The target is the phage gp6-like head-tail connector protein from Erysipelotrichales.

Target sequence: MDNMAKLTILKNNLQMLNNTNDEYLDSLLEQAESLMKREGIQNDETMDYHMAQIDYAAFLFRKRANLEAPFPDHLRWELNNLLFSQKAR

Starting nanobody sequence, numbered sequentially: EVQLVESGGRLVRTGGSLRLSCAASGRISSDFRMGWFRQAPGKEREVVAAIDLGDGYSWHADFVKGRFTISRDNAKNTVYLQMNSLKPEDTAVYYCAAGLGIGHGGGTLYWGQGTQVTVSS

Predicted structure:
């Protein structure tokens, strides 16, 4: 999935109608990949990886608006599934 | 620090059923995720199913959905894999694995010794 497609899905997730935050959202996608790597999750270019990256970036965006925002259960499940499946390889 | 012992692998006919067990001991806790992997001769090892010991969330690979079910008994620190509608393609060594989840320093899995499942025509 290319970076424009990720950005489009992320903006839809956040209900954004314009391009004002595009550079910032790109930085969150990069930050999400870095945080996933720290947890031991490699970018394997799968759809599951890219969707988890997008969901992580969305969480990072919402957390800056609300520091009390909890880590979503479905994101934790997605990341745990990736981590476990990649350890087989 | 964590030890895993699988049991239940054997020869079964196509269409048969089998239940695998994995007993965990040592420093196991609700922060762990446990699961089953399999490796057929000449193939890469692949994840079959996993379950979170804390909240019970379970996941199954697409190639086993509807046929295999993972479950847990936290009182016994044991997970099970119920395998139904077995096919010759399911023939493999099945490994139990355990590891900490996201946010707990994940990265290292503890592995059992493996149990052989053979499905005959």
């Amino acid at each position: 999935m290319d970076n424009m497609a990720k950005l489009t899905i992320l903006k839809n997730n956040l209900q954004m109608l314009n391009n004002t935050n595009d550079e910032y959202l790109d930085s969150l996608l990069e930050q999400a990949e870095s945080l996933m790597k720290r947890e031991g999750i490699q970018n394997d270019e799968t759809m599951d990886y890219h969707m988890a990256q997008i969901d992580y970036a969305a969480f990072l965006f919402r957390k800056r608006a609300n520091l009390e925002a909890p880590f979503p259960d479905h994101l934790r499940w997605e990341l745990n599934n990736l981590l476990f499946s990649q350890k087989a390889r | 620090e964590v030890q895993l012992v699988e049991s239940g692998g054997r020869l079964v006919r196509t269409g048969g059923s089998l239940r695998l067990s994995c007993a965990a001991s040592g420093r196991i806790s609700s922060d762990f995720r446990m699961g089953w992997f399999r490796q057929a001769p000449g193939k890469e090892r692949e994840v079959v199913a996993a379950i979170d010991l804390g909240d019970g969330y379970s996941w199954h690979a697409d190639f086993v959905k509807g046929r295999f079910t993972i479950s847990r008994d936290n009182a016994k620190n044991t997970v099970y894999l119920q395998m139904n509608s077995l096919k010759p393609e399911d023939t493999a060594v099945y490994y139990c694995a355990a590891g900490l989840g996201i946010g707990h320093g994940g990265g290292t899995l503890y592995w059992g010794q493996g149990t052989q499942v053979t499905v005959s025509s």

All structures and binding effects here are computed predictions, not experimental measurements.

What does L109E, in the binder's CDR3, do to the starting design?

Prediction: The variant ranks far lower, so the start remains the incumbent, the best design so far. Leu109 rests against the target's Phe84 and Lys87, while the glutamate variant cannot be placed reliably on the target. A charge is probably a poor substitute for leucine where it helps cover an aromatic ring.

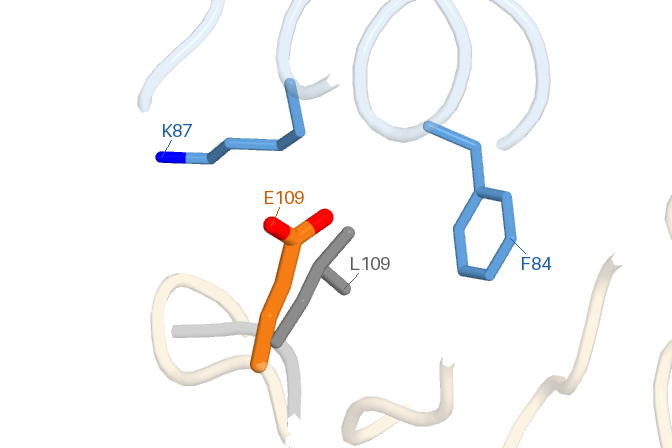
L109E overlaid on the earlier pose, with the old side chain gray, the new one orange, and target Phe84 and Lys87 blue. Here and below, any dashes link polar atoms that lie close in one sampled model; the text goes by what most predictions agree on, which may be fewer bonds.

How does G99V, also in CDR3, compare?

Prediction: Predicted affinity falls, and the mutation is dropped. Gly99 only grazes the target's Phe84, and with valine no convincing binding pose emerges. The branched side chain may not fit among its present neighbours.

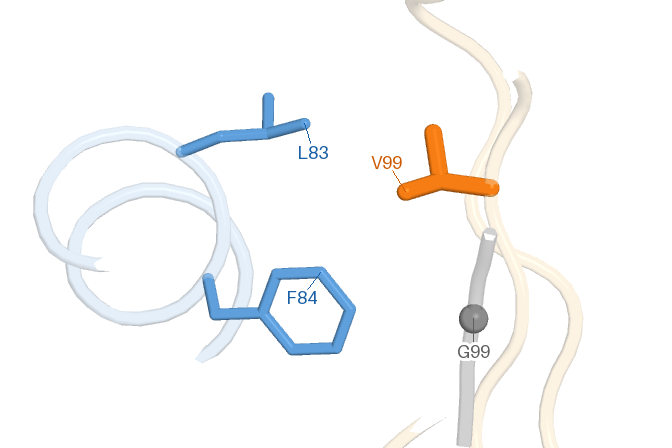
G99V beside target Leu83 and Phe84.

What happens when A50G removes a methyl group from CDR2?

Prediction: The design scores far below the incumbent. Ala50 sits against the target's Phe84, and glycine leaves the complex without a dependable pose. Even this small piece of nonpolar surface seems to matter, although added backbone flexibility could also contribute.

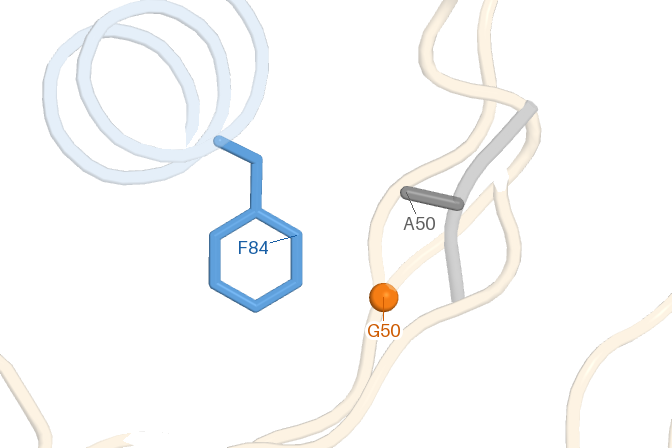
A50G beside target Phe84.

How does the binder fare with an aromatic ring in CDR3, through I102F?

Prediction: It ranks higher and becomes the incumbent. Ile102 contacts the target's Glu39, Leu79, Asn80 and Leu83. Phenylalanine keeps Glu39, Leu79 and the backbone hydrogen bond to Asn80, and trades the other packing for Met36, Ile41 and Tyr56. The larger ring appears to reach further into a mostly hydrophobic pocket. Elsewhere, binder Val47 meets target Phe84, and binder His104 adds a backbone hydrogen bond to target Glu39.

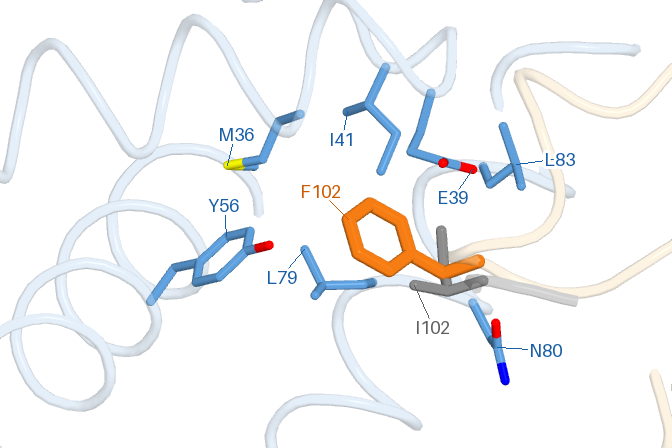
I102F among target Met36, Glu39, Ile41, Tyr56 and Leu79.

With Phe102 in place, what is the effect of L109E?

Prediction: Predicted affinity falls sharply. Leu109 still lies against the target's Phe84 and Lys87, and glutamate again yields no trustworthy pose. The new ring evidently does not compensate for disturbing this patch.

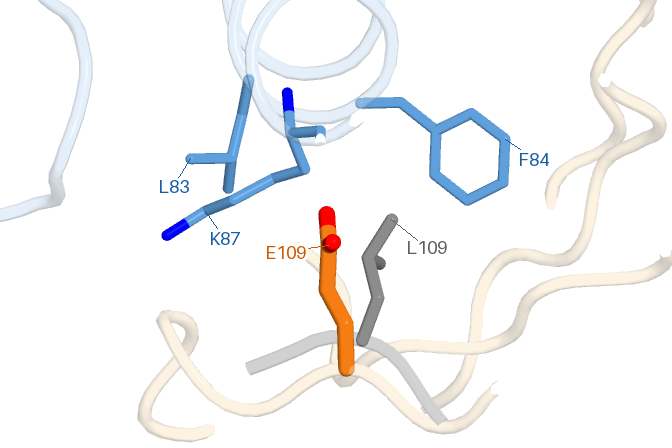
L109E overlaid on the earlier pose, near target Leu83, Phe84 and Lys87.

And G99V on the same incumbent?

Prediction: This variant ranks far lower. Glycine's slight contact with target Phe84 gives way to a complex whose arrangement is uncertain. As before, the surroundings may be unable to accommodate valine.

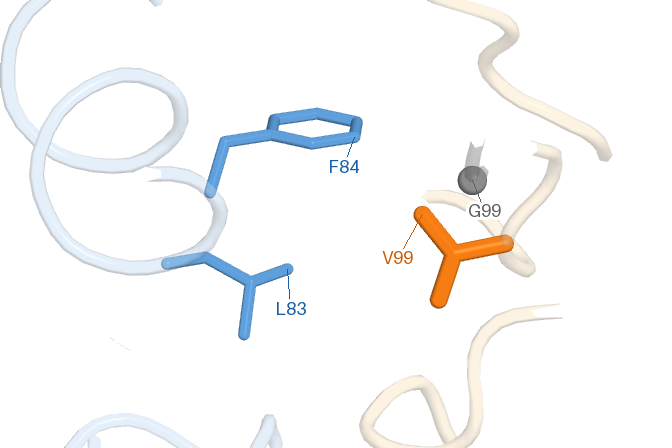
G99V near target Leu83 and Phe84.

Where does Y57I, in CDR2, place the design?

Prediction: It scores far below the incumbent. Tyr57 leans on the target's Trp77 and hydrogen-bonds to its Asn81, whereas the isoleucine variant finds no clear placement. Isoleucine has neither a flat ring nor a hydroxyl, so it probably cannot take over either role.

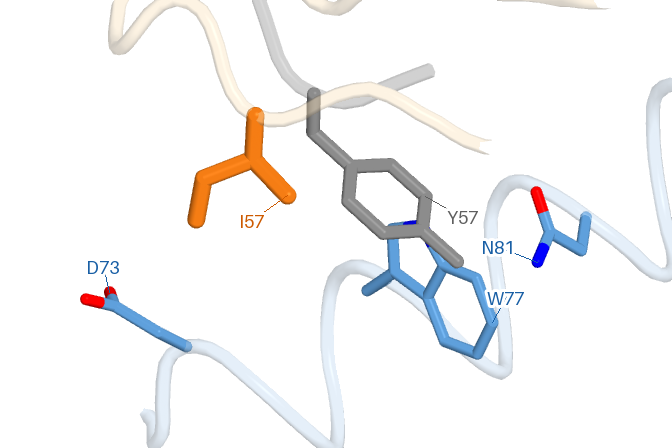
Y57I near target Asp73, Trp77 and Asn81.

What if R33L, in CDR1, is made together with G99V?

Prediction: The pair scores above the incumbent, and both mutations carry forward. Leu33 keeps arginine's packing against the target's Asn80 and Phe84 but gives up its hydrogen bond to Asn81, while Val99 reaches target Leu83. The binder's Trp59 replaces its Tyr57 as a hydrogen-bond partner of Asn81. Binder Ala97 gains contact with Phe84, and Leu109 loses it.

Since valine alone ranks lower, position 33 seems to shape its effect. Perhaps the shorter, uncharged leucine makes room for it. R33L is not tested alone, so the gain cannot be divided between them.

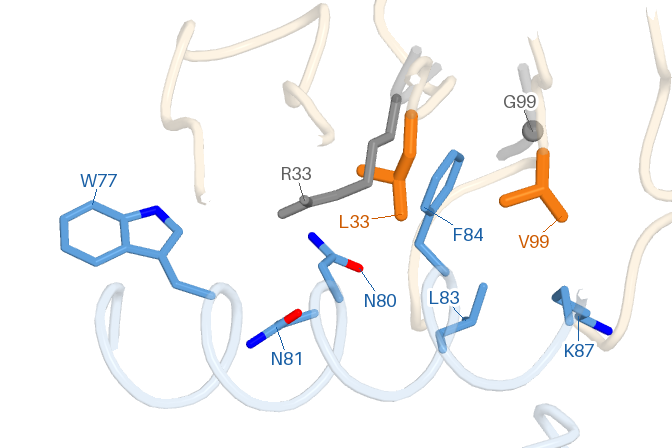
R33L and G99V near target Asn80, Asn81, Leu83 and Phe84.

How does the new incumbent respond to Y57R?

Prediction: Predicted affinity falls steeply, and tyrosine stays. Arginine still touches the target's Trp77, and the binder even adds contacts, from Trp59 to target Trp77 and from Phe102 to target Met36. However, binder Asp55 loses its hydrogen bond to Trp77. A flexible, charged chain may hold this corner of CDR2 less well than a rigid ring.

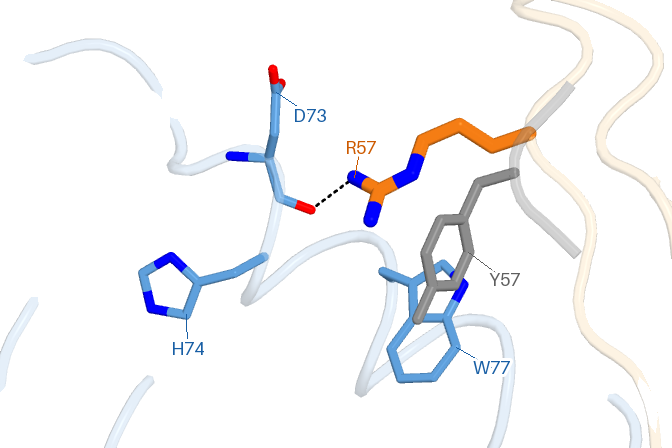
Y57R near target Asp73, His74 and Trp77.

What comes of pairing Y57F with G103K in CDR3?

Prediction: The combination ranks far lower, and neither mutation is kept. Phe57 retains the target's Trp77 and also meets its Asp73 and Arg76. Lys103 merely brushes target Glu39, where glycine makes a backbone hydrogen bond. Despite some added packing elsewhere, the binder's Asp52, Asp55 and Trp59 lose hydrogen bonds to the target's Asn80, Trp77 and Asn81, respectively. The missing hydroxyl or a loop distorted by lysine could be responsible, and this trial cannot separate them.

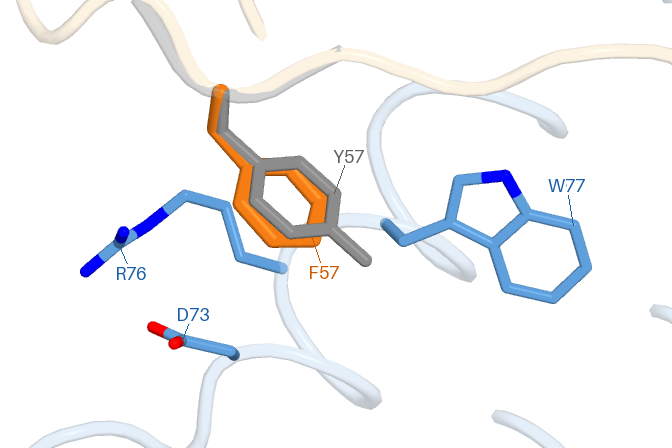
Y57F near target Asp73, Arg76 and Trp77, with the old binder overlaid on the new pose.

What about a small polar side chain, with Y57S?

Prediction: Serine scores far below tyrosine. It hardly reaches the target's Trp77, and although binder Trp59 now touches that residue, the hydrogen bond from binder Asp55 disappears again. A hydroxyl without the ring beneath it appears insufficient.

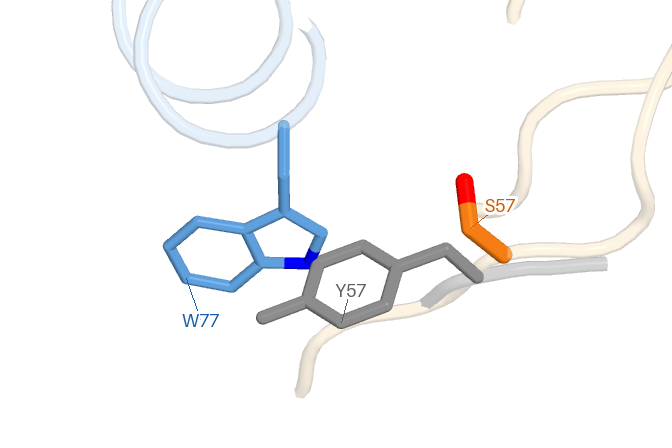
Y57S beside target Trp77.

How does L109E fare on the incumbent carrying Leu33, Val99 and Phe102?

Prediction: Predicted affinity rises, making this the new incumbent. Here Leu109 contacts only the target's Lys87, and glutamate preserves that packing while adding a salt bridge. Binder Val99 and Trp111 also settle against Lys87, although hydrogen bonds from binder Asp52 to target Asn80 and from the binder's Gly105 backbone to target Glu39 are lost.

The same mutation ranks far lower in the earlier trials, where Leu109 helps cover target Phe84. With that duty gone after R33L and G99V, the position is probably free to carry a charge complementary to the lysine.

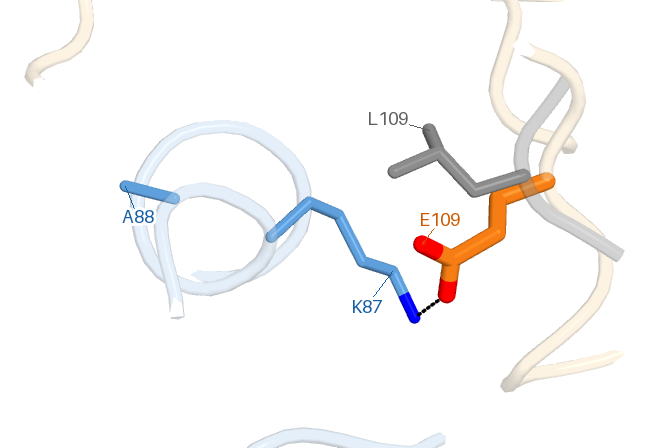
L109E near target Lys87 and Ala88.

What does L33H do in CDR1?

Prediction: The variant ranks lower, so leucine remains. Histidine touches the same target residues, Asn80 and Phe84, and binder Gly105 regains its backbone hydrogen bond to target Glu39. The contacts do not explain the drop, though a polar ring may be costlier to bury beside Phe84.

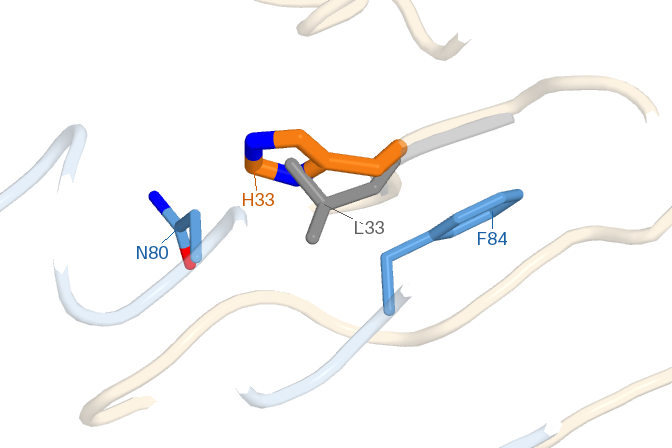
L33H beside target Asn80 and Phe84.

How does G107R, in CDR3, affect the ranking?

Prediction: It stays about level, and the incumbent is retained. Gly107 lies at the fringe of the target's Glu39 and Lys87, while arginine hydrogen-bonds to the backbone of target Lys37. Binder Gly105 and Gly106 add backbone hydrogen bonds to Glu39 and Lys87, respectively. These polar contacts may only just repay the cost of displacing water and ordering a long side chain.

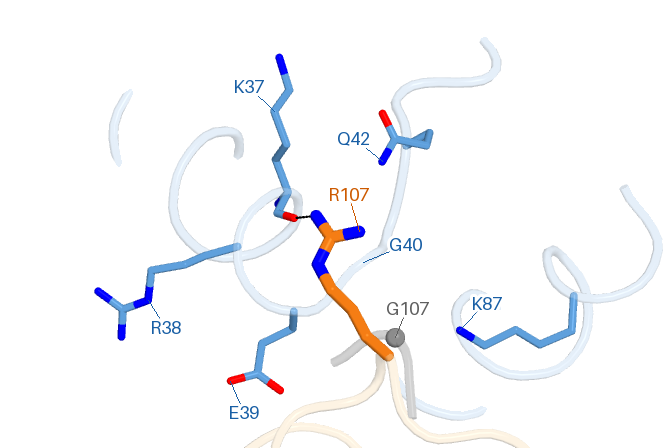
G107R near target Lys37, Arg38, Glu39 and Lys87.

What follows from W59T in CDR2?

Prediction: Predicted affinity is essentially unchanged, and the mutation is not adopted. Trp59 rests on the target's Asn80 and Asn81 and hydrogen-bonds to the latter, whereas threonine makes only glancing contact with Asn81. The large ring apparently contributes less than its contacts suggest.

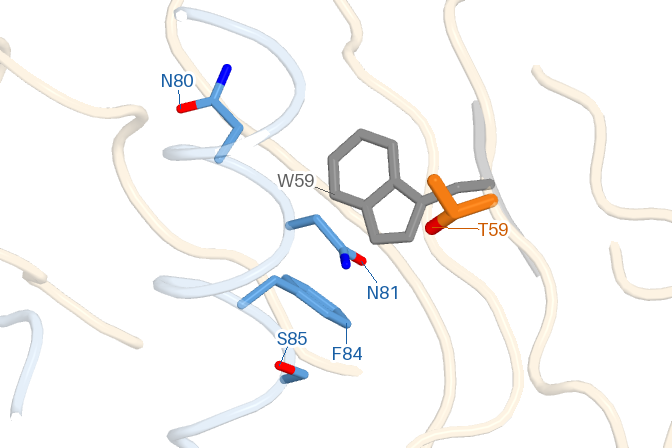
W59T near target Asn80, Asn81, Phe84 and Ser85.

Where does G35N, in CDR1, rank?

Prediction: It ranks far lower than the incumbent. Gly35 is just within reach of the target's Phe84, and with asparagine the modelled complex has no reliable arrangement. Glycine probably leaves space for the target's ring, which a polar amide would crowd.

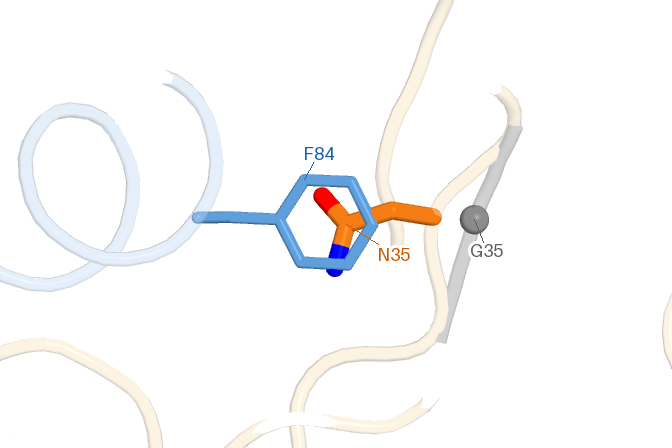
G35N overlaid on the earlier pose, beside target Phe84.

How does W59S compare with the incumbent?

Prediction: The two score about the same, so tryptophan stays. Serine gives up the packing against the target's Asn80 and Asn81 but still hydrogen-bonds to Asn81. Threonine does about as well without that bond, suggesting that neither the bond nor the bulk is essential here.

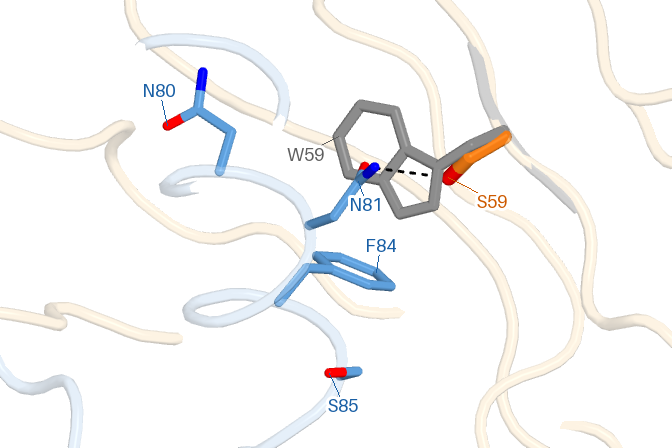
W59S near target Asn80, Asn81, Phe84 and Ser85.

What happens when D52F and D55T replace two aspartates in CDR2?

Prediction: Predicted affinity falls, and both mutations are set aside. Position 52 only skims the target's Asn80 with either side chain. Asp55 forms a salt bridge with target Arg76 and a hydrogen bond to target Trp77, while Thr55 holds no lasting contact. Binder Trp59 picks up target Phe84. Losing the Asp55 interactions is a plausible cause, but the trial does not isolate it from D52F.

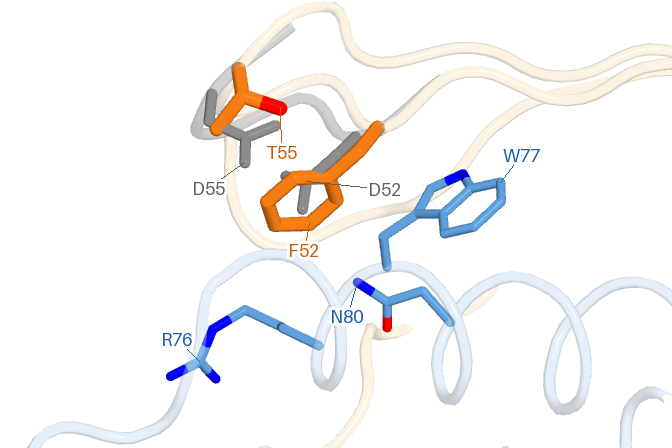
D52F and D55T near target Arg76, Trp77 and Asn80.

The best design overall carries R33L, G99V, I102F and L109E. It ranks far higher than the start, and its interface is predicted with confidence.

Final nanobody sequence: EVQLVESGGRLVRTGGSLRLSCAASGRISSDFLMGWFRQAPGKEREVVAAIDLGDGYSWHADFVKGRFTISRDNAKNTVYLQMNSLKPEDTAVYYCAAVLGFGHGGGTEYWGQGTQVTVSS

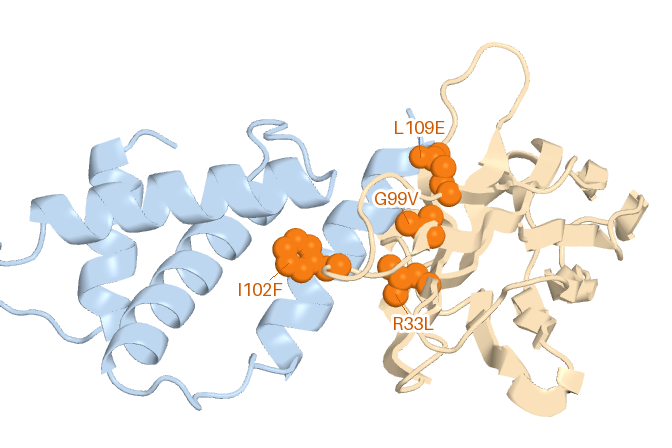
The whole final complex, with the target pale blue, the binder pale orange and the side chains that differ from the start as orange spheres.

The predictions favor a binder that surrounds the target's Phe84 with a closely fitted nonpolar surface, supplied here by Leu33, Phe37, Val47, Ala50, Ala97 and Val99, with Gly35 apparently leaving room. They also favor an aromatic ring at binder position 102, in the pocket lined by target Met36, Ile41, Tyr56, Phe71 and Leu79, while nearby CDR3 glycines offer backbone hydrogen bonds to target Glu39. Around these patches, the preferred binder residues are tyrosine at 57 against target Trp77, aspartate at 55 facing target Arg76, and glutamate at 109 facing target Lys87. Binder positions 59 and 107 tolerate the replacements tried.

The predictions argue against shrinking Ala50, putting asparagine at 35 or histidine at 33, and removing the ring of Tyr57. Two preferences depend on their neighbours: valine at 99 is favored only alongside Leu33, and a negative charge at 109 only once that position no longer has to cover the target's Phe84.